# Reading substitutions at an antibody interface with a DUF2283 protein

The starting design was an antibody Fv that sat across the acid-rich strands and loops of a DUF2283 domain-containing protein from the TACK group.

Target: MDKVTLSLEKIDLDYDEEADVLYISFGEPREAEDSVEVEDGVIYRITNNEVVGITITDFKTRTLKPR

Starting design: VH: EVQLVESGGGLVQPGGSLRLSCAASGFTFSSYRMNWVRQAPGKGLEWVGEIGLKVLGSTTHYAESVKGRFTISRDDSKNSLYLQMNSLKTEDTAVYYCARAIIPRDYRLPLQYQFDPWGQGTTVTVSS VL: DIVMTQTPLSLSVTPGQPASISCKSSQSLRYLKIGTLLNWVLQKPGQSPQRLIYEVSNRASGVPDRFSGSGSGTDFTLKISRVEAEDVGVYYCMQSLSLYTFGQGTKLEIK

Structure prediction before any mutation:
């Protein structure tokens, strides 16, 4: 994997408190052409063969309680 | 215009082989998972298998009923999906559809795959 | 394997009357806390299948609002509030949680 270019000015965060799911978008939130679960409950959204967002389930649980 | 067109169906004897093709147009073929679904005469739909993106390793999955006999491949340079069918059985008699897997525009709905579009289908008859 | 069971398998309806189709899965179609992976597909006579409803209740583009989906877990329902002649065909539920499985189909006819 070479390098990933990120725009820090346009990272969009959308947290669903009821479901405990964080939706991260790199730039404006875009529709994805495909998705892939890279780890249990961590999903990459892909457009033009690039990761355009990440969905993280059980987000508060993960950040407050290390495995 | 997003289109899928299947071809290669025909009459074949049990134990024979056949290769189906699906030509895609009107969308960036290499960006989507592709699927085969079949429908036996007078019966319902049965998923046959999928193939993922080349950039993610072109991973394939198959229904248990065809595992080991059918192979899905894709050629992104030709916008084409293929189904190689070997050791055919009479139970494989069906209309075979190719279908593009899409997910909703809403980014909160990842992994919510739907099939759109479907091709018109190509008929495979396995008979003595 | 996830088994999808539809009832009824055949339904004959007077135009203008409602229709209801049940789909039950052998296990929950809920994917963690983020979605329920149940779809409905329609195959009109002589045509290829087409998407109808995704994620339980969302209508695909162009689907009239007389179609509605509901349910959760293992029990799902497709309703047509006022059946029209163009609604004839075979309706399939489809799970997409673990690969793909279709129900047996429900054939809708007009009396």
């Amino acid at each position: 994997m070479d390098k990933v270019t990120l725009s820090l000015e346009k990272i969009d965060l959308d947290y669903d408190e009821e479901a405990d799911v964080l939706y991260i978008s790199f730039g404006e939130p875009r529709e994805a052409e495909d998705s892939v679960e890279v780890e249990d409950g961590v999903i990459y959204r892909i457009t033009n063969n690039e990761v355009v967002g990440i969905t993280i389930t059980d987000f508060k649980t993960r950040t407050l309680k290390p495995r | 215009e997003v289109q899928l067109v299947e071809s290669g169906g025909g009459l074949v004897q049990p134990g024979g082989s056949l290769r189906l093709s699906c030509a895609a147009s009107g969308f960036t073929f290499s960006s989507y998972r592709m699927n085969w679904v079949r429908q036996a005469p007078g019966k319902g739909l049965e998923w046959v298998g999928e193939i993922g993106l080349k950039v993610l390793g072109s991973t394939t999955h198959y229904a248990e009923s065809v595992k080991g006999r059918f192979t899905i491949s894709r050629d992104d340079s030709k916008n084409s999906l293929y189904l190689q069918m070997n050791s055919l059985k009479t139970e494989d008699t069906a209309v075979y559809y190719c279908a593009r897997a899409i997910i909703p525009r809403d980014y909160r709905l990842p992994l919510q795959y739907q099939f759109d579009p479907w091709g018109q289908g190509t008929t495979v008859t396995v008979s003595s | 394997d996830i088994v999808m069971t539809q009832t009824p398998l055949s339904l004959s309806v007077t135009p203008g009357q409602p229709a209801s189709i049940s789909c039950k899965s052998s296990q929950s179609l809920r994917y963690l806390k983020i979605g329920t992976l149940l779809n409905w597909v329609l195959q009109k006579p002589g045509q290829s299948p087409q998407r109808l409803i995704y994620e339980v209740s969302n209508r695909a583009s162009g689907v009239p609002d007389r179609f509605s989906g509901s349910g959760s877990g293992t029990d799902f329902t497709l309703k047509i509030s006022r059946v029209e002649a163009e609604d004839v065909g075979v309706y399939y539920c489809m799970q997409s949680l673990s690969l793909y499985t279709f129900g047996q189909g429900t054939k809708l006819e007009i009396k």

H: and L: mark heavy- and light-chain residues, numbered sequentially along each chain; unprefixed residues belong to the target.

CDR-H1 met Glu33, Asp34 and Ser35, while CDR-H2 touched Asp34, Ile46 and Asn49. CDR-H3 covered Tyr23, Ile43 and Arg45 and formed salt bridges with Asp14 and Glu31. CDR-L1 lay against a patch including Val21, Glu37 and Thr57.

All structures and outcomes here were computed, not measured, by predicting each complex and assessing its interface.

## 1. H:Ile103→Leu

The H:Ile103→Leu mutant in CDR-H3 ranked better than the start and became the working design. Both side chains rested on Ala32 and Asp34. Nearby, H:Pro110 gained a backbone hydrogen bond to Ser35 and contact with Arg45, while H:Leu111 left Ser35 and L:Tyr31 left Ile43. Moving the side chain's branch point may have let the loop settle differently.

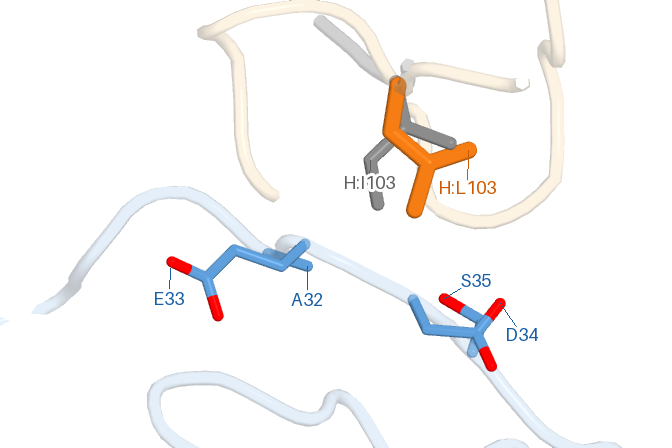
H:Ile103→Leu is shown with the old side chain gray, the new one orange, and target Ala32, Glu33, Asp34 and Ser35 blue. Each close-up shows one of several predicted models, with close polar atoms joined by dashes; the discussion ignores those that don't recur across predictions.

## 2. H:Tyr113→Thr

With H:Tyr113→Thr in CDR-H3, the mutant ranked worse. Tyrosine had hydrogen-bonded to Asp34 and the Ser35 backbone, whereas threonine, probably too short, made no lasting contact. H:Gln112 picked up a bond to Asp34, but H:Pro110 lost its recent gains and H:Leu111 left Ile43.

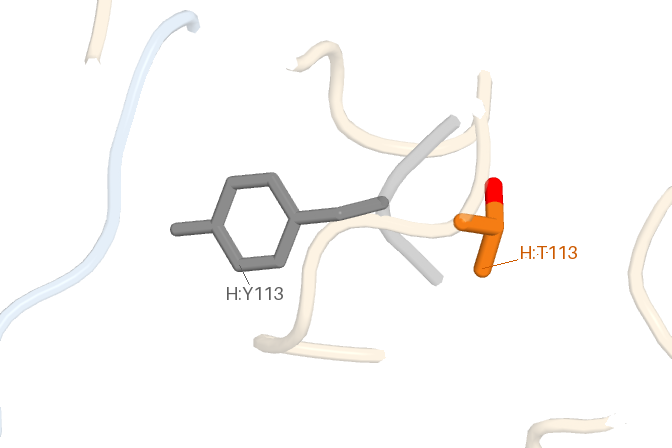
H:Tyr113→Thr is shown with the old binder laid onto the new pose.

## 3. H:Arg108→Thr, H:Pro110→Leu, H:Tyr113→Gly

Together, H:Arg108→Thr, H:Pro110→Leu and H:Tyr113→Gly ranked far worse. The original CDR-H3 residues had supplied, respectively, a salt bridge to Asp14, packing against Ile43 and Arg45, and hydrogen bonds to Asp34 and Ser35. The mutant could not be placed reliably, so its contacts were unknown and no single substitution could be blamed.

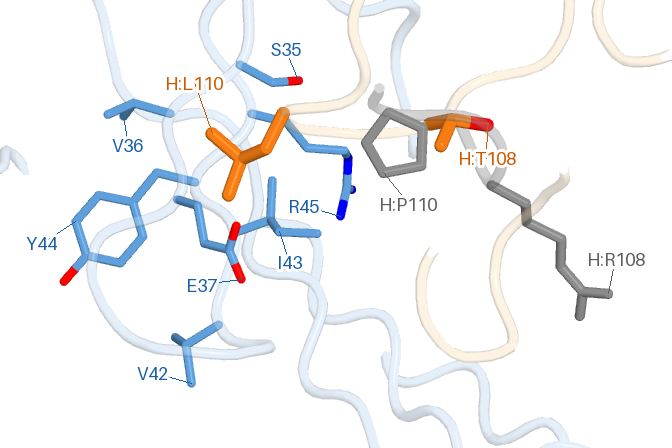
H:Pro110→Leu and H:Arg108→Thr are overlaid on the earlier pose near Ser35, Ile43 and Arg45.

## 4. L:Tyr31→Phe

In CDR-L1, L:Tyr31→Phe ranked worse. The ring still lay against Glu37, but the hydrogen bond to that strand residue disappeared with the hydroxyl. Nothing else changed, which suggested that the bond itself was useful.

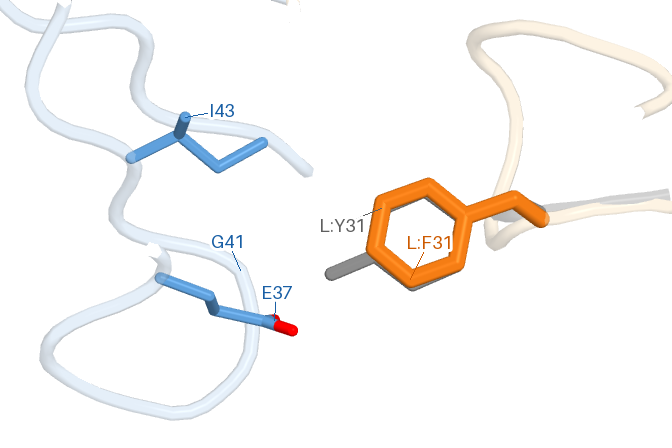
L:Tyr31→Phe appears beside Glu37, Gly41 and Ile43.

## 5. H:Ser31→Tyr, H:Arg105→Asp, H:Tyr107→Pro

The mutant carrying H:Ser31→Tyr, H:Arg105→Asp and H:Tyr107→Pro ranked far worse and yielded no trustworthy pose. Previously, serine had bonded to Glu33, arginine to Glu31 and tyrosine to Asp14. Crowding in CDR-H1, repulsion between acids or a proline-distorted CDR-H3 could each have contributed.

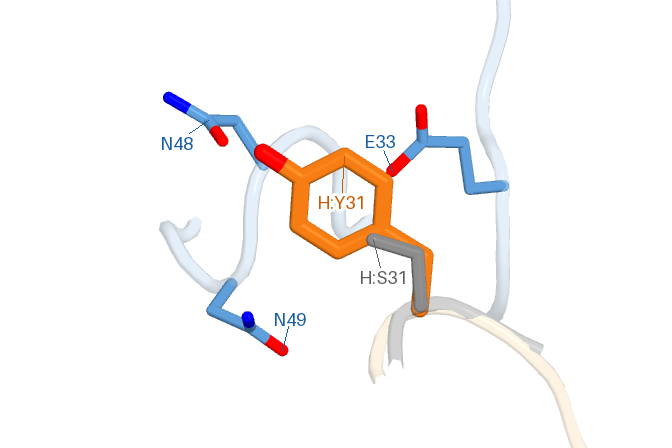
H:Ser31→Tyr is superimposed on the earlier pose beside Glu33, Asn48 and Asn49.

## 6. H:Arg33→His, H:Arg105→His, H:Leu111→Val

Combining H:Arg33→His, H:Arg105→His and H:Leu111→Val gave a far worse ranking. The arginines had paired with Asp34 and Glu31, and the leucine had touched Ile43. The new placement was too uncertain to interpret, though shorter, mostly neutral histidines would be expected to sustain salt bridges poorly.

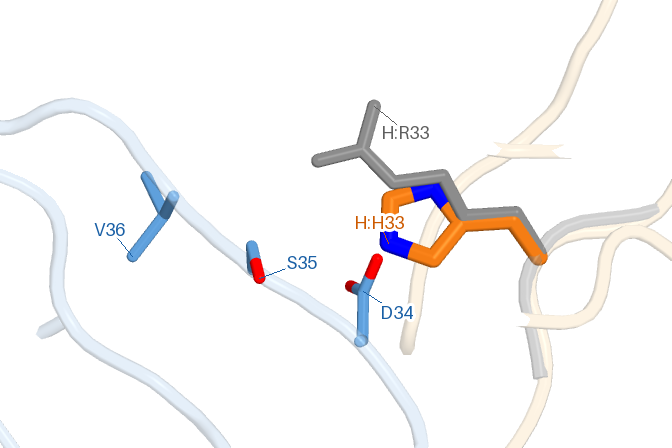
H:Arg33→His is laid onto the earlier pose near Asp34, Ser35 and Val36.

## 7. H:Pro110→Met

H:Pro110→Met ranked about the same and was not kept. Methionine preserved the backbone bond to Ser35 and the packing against Ile43 and Arg45, and also pressed against Tyr23, Ser35 and Thr55. H:Tyr113 gained a bond to Ser35. The contacts did not explain the tie; losing proline's rigidity may have offset them.

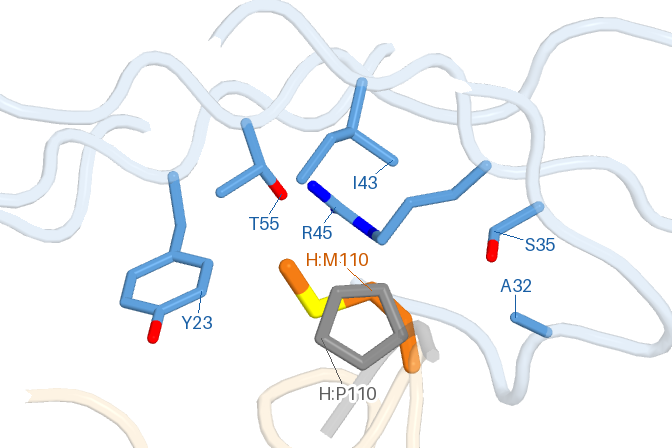
H:Pro110→Met is shown among Tyr23, Ser35, Ile43, Arg45 and Thr55.

## 8. H:Arg105→Asn

The ranking was essentially unchanged by H:Arg105→Asn in CDR-H3, and the working design kept arginine. Asparagine still touched Glu31 but could not form the salt bridge, suggesting that this charge pair with a target loop contributed little.

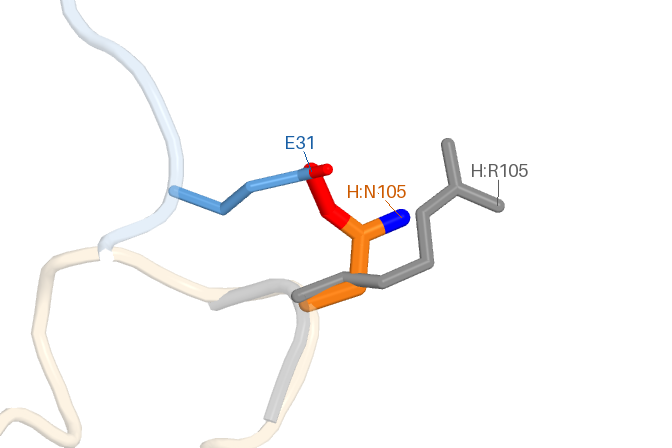
H:Arg105→Asn appears next to Glu31.

## 9. L:Leu32→Arg

L:Leu32→Arg in CDR-L1 ranked better and entered the working design. Leucine had touched only Thr57. Arginine kept that contact, reached Asp40 and Gly41, and formed salt bridges with Asp40 and Asp58. Pairing with these loop acids apparently outweighed the like charge of nearby Arg62. Elsewhere, H:Arg108 gained a backbone hydrogen bond to Tyr23, and L:Tyr31 returned to Ile43.

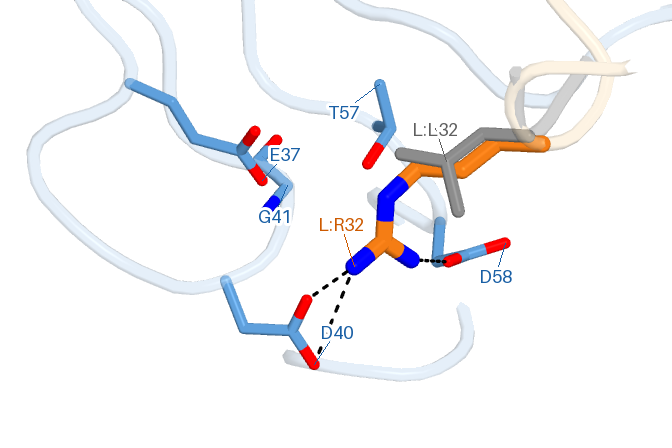
L:Leu32→Arg is shown with Glu37, Asp40, Gly41, Thr57 and Asp58.

## 10. H:Tyr32→Pro

The CDR-H1 substitution H:Tyr32→Pro ranked worse. Tyrosine had leaned on Glu33, which proline only grazed. A new backbone bond between H:Val55 and Asp2 and a salt bridge between H:Arg108 and Asp16 seemingly failed to compensate. Proline may also have strained the loop.

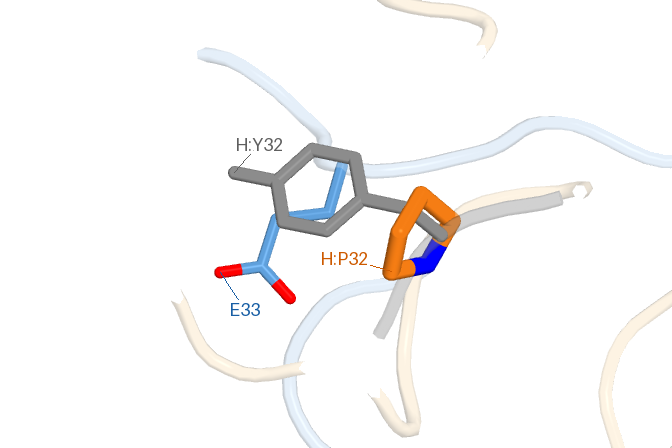
H:Tyr32→Pro appears beside Glu33.

## 11. H:Arg33→His

On its own, H:Arg33→His ranked far worse. Arginine had lain against Asp34, formed a salt bridge with it and hydrogen-bonded to the Ser35 backbone. Histidine managed only a hydrogen bond to Asp34, and H:Arg108 lost its bond to Tyr23. Both charge and reach probably mattered, and their loss could have accounted for much of mutant 6's result.

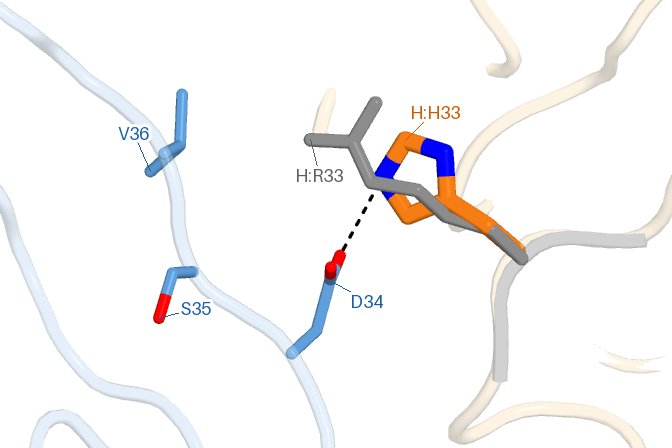
H:Arg33→His is shown against Asp34, Ser35 and Val36.

## 12. H:Leu103→Val, H:Tyr107→Glu, H:Arg108→Met

With H:Leu103→Val, H:Tyr107→Glu and H:Arg108→Met, the mutant ranked far worse. Valine kept Ala32 but lost Asp34. Glutamate paired with Arg45 and bonded to Ser25, but gave up tyrosine's contacts with Tyr23 and Pro29 and put a negative charge beside Asp14. Methionine retained Tyr23 packing without the Asp14 salt bridge. Leaving Asp14 facing an acid instead of its former partners was a plausible cause, though not an isolated one.

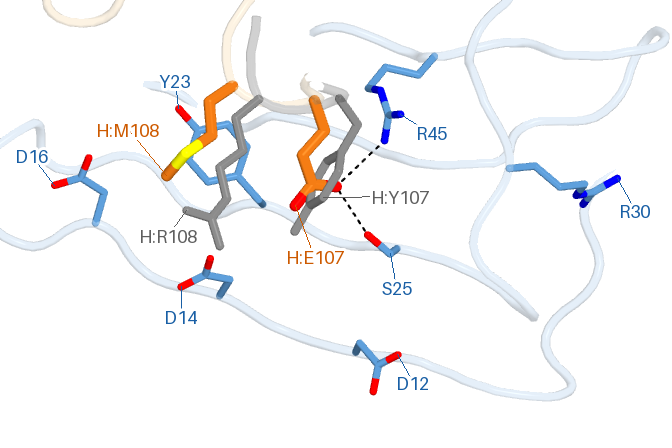
H:Tyr107→Glu and H:Arg108→Met appear near Asp14, Asp16, Tyr23, Ser25 and Arg45.

## 13. H:Val55→Ile, H:Tyr107→Asn, L:Tyr31→Trp

A worse ranking followed H:Val55→Ile, H:Tyr107→Asn and L:Tyr31→Trp. In CDR-H2, isoleucine added Asp2 and Lys3 to the existing Asn49 contact. Asparagine merely brushed Arg45, losing tyrosine's broad packing and Asp14 bond. Tryptophan lay on Ile43 and Thr57 but no longer engaged Glu37, and H:Leu111 left Ile43. The lost tyrosine interactions may have outweighed the added packing.

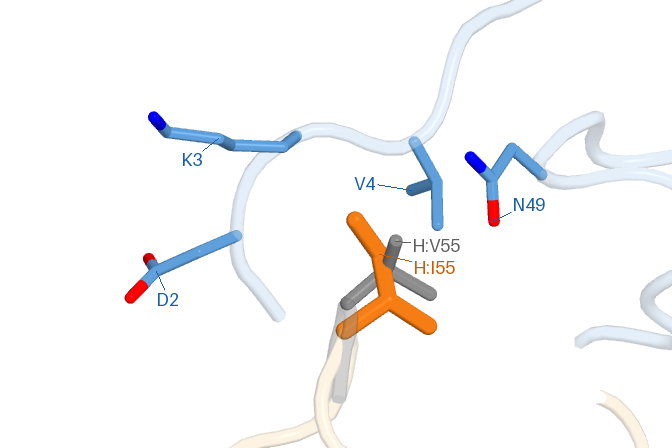
H:Val55→Ile is shown with Asp2, Lys3, Val4 and Asn49.

## 14. H:Ser31→Asn, H:Leu53→Thr, H:Arg105→Ser

Together, H:Ser31→Asn, H:Leu53→Thr and H:Arg105→Ser ranked better, and all joined the working design. Asparagine preserved the hydrogen bond to Glu33. In CDR-H2, threonine replaced a nonpolar contact with Asp34 by a hydrogen bond, plausibly a better match for a carboxylate. H:Ser105 touched Glu31 without a salt bridge.

Meanwhile, H:Arg108 traded its Tyr23 bond for an Asp16 salt bridge, H:Tyr107 settled against Asp14, and L:Ile34 met Val21. Credit could not be assigned to any one substitution.

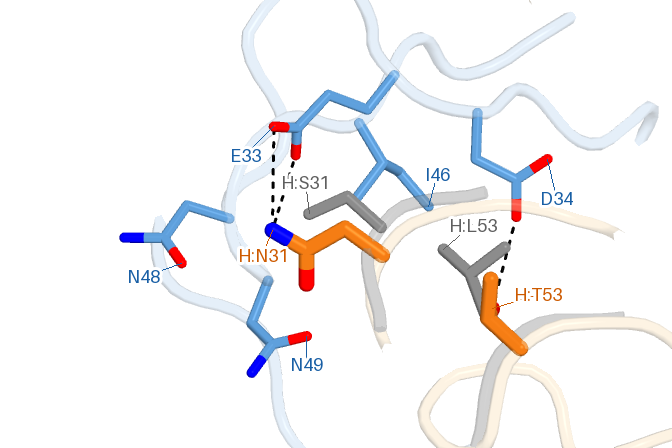
H:Ser31→Asn and H:Leu53→Thr appear near Glu33, Asp34, Ile46 and Asn49.

## 15. H:Leu103→Asn, H:Pro110→Ala, H:Tyr113→Ala

The combination of H:Leu103→Asn, H:Pro110→Ala and H:Tyr113→Ala ranked far worse. Asparagine exchanged leucine's packing for hydrogen bonds to Ser35 and the Ala32 backbone. H:Ala110 kept its backbone bond but lost Ile43, Arg45 and Thr55, while H:Ala113 made no persistent contact. Bonds to Glu33 and Asp16 also disappeared elsewhere. Removing the tyrosine probably contributed, as in mutant 2.

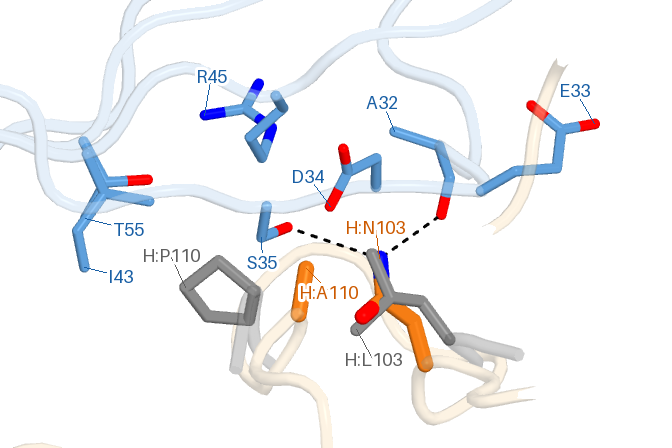
H:Leu103→Asn and H:Pro110→Ala are shown with Ala32, Ser35, Ile43, Arg45 and Thr55.

## The resulting design

Mutant 14 was the best overall, ranking far better than the start with a confidently predicted interface. It carried H:Ser31→Asn, H:Leu53→Thr, H:Ile103→Leu, H:Arg105→Ser and L:Leu32→Arg.

Final design: VH: EVQLVESGGGLVQPGGSLRLSCAASGFTFSNYRMNWVRQAPGKGLEWVGEIGTKVLGSTTHYAESVKGRFTISRDDSKNSLYLQMNSLKTEDTAVYYCARAILPSDYRLPLQYQFDPWGQGTTVTVSS VL: DIVMTQTPLSLSVTPGQPASISCKSSQSLRYRKIGTLLNWVLQKPGQSPQRLIYEVSNRASGVPDRFSGSGSGTDFTLKISRVEAEDVGVYYCMQSLSLYTFGQGTKLEIK

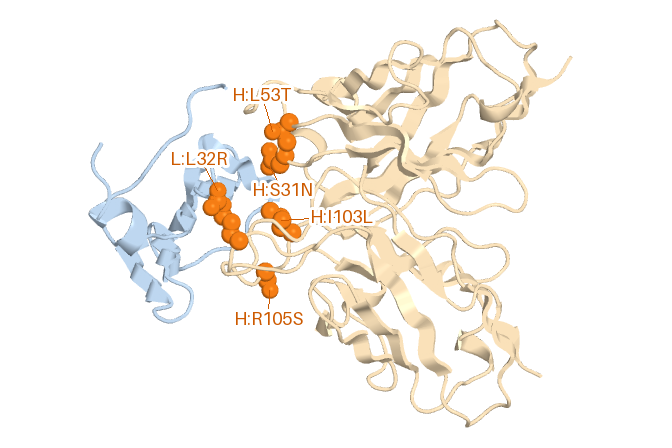
The whole complex is shown with the target pale blue, the binder pale orange and side chains differing from the start as orange spheres.

## What this target wanted

The predictions favored positive charges and hydrogen-bond donors facing particular target acids. At Asp34 and Ser35, they preferred the long, charged H:Arg33 and the far-reaching H:Tyr113. They also favored the hydroxyl of L:Tyr31 at Glu37, L:Arg32 near Asp40 and Asp58, and H:Leu103 over isoleucine. Support for aromatic H:Tyr107 and cationic H:Arg108 around Asp14, and for polar H:Thr53, came only from combined substitutions.

H:Arg105 could give way to small, neutral polar residues, and H:Pro110 tolerated methionine, so neither a salt bridge nor extra packing guaranteed stronger predicted binding. The predictions argued against shortening the side chains of H:Arg33 or H:Tyr113, replacing H:Tyr32 with proline, removing the donor to Glu37 and, less certainly, setting acids opposite acids.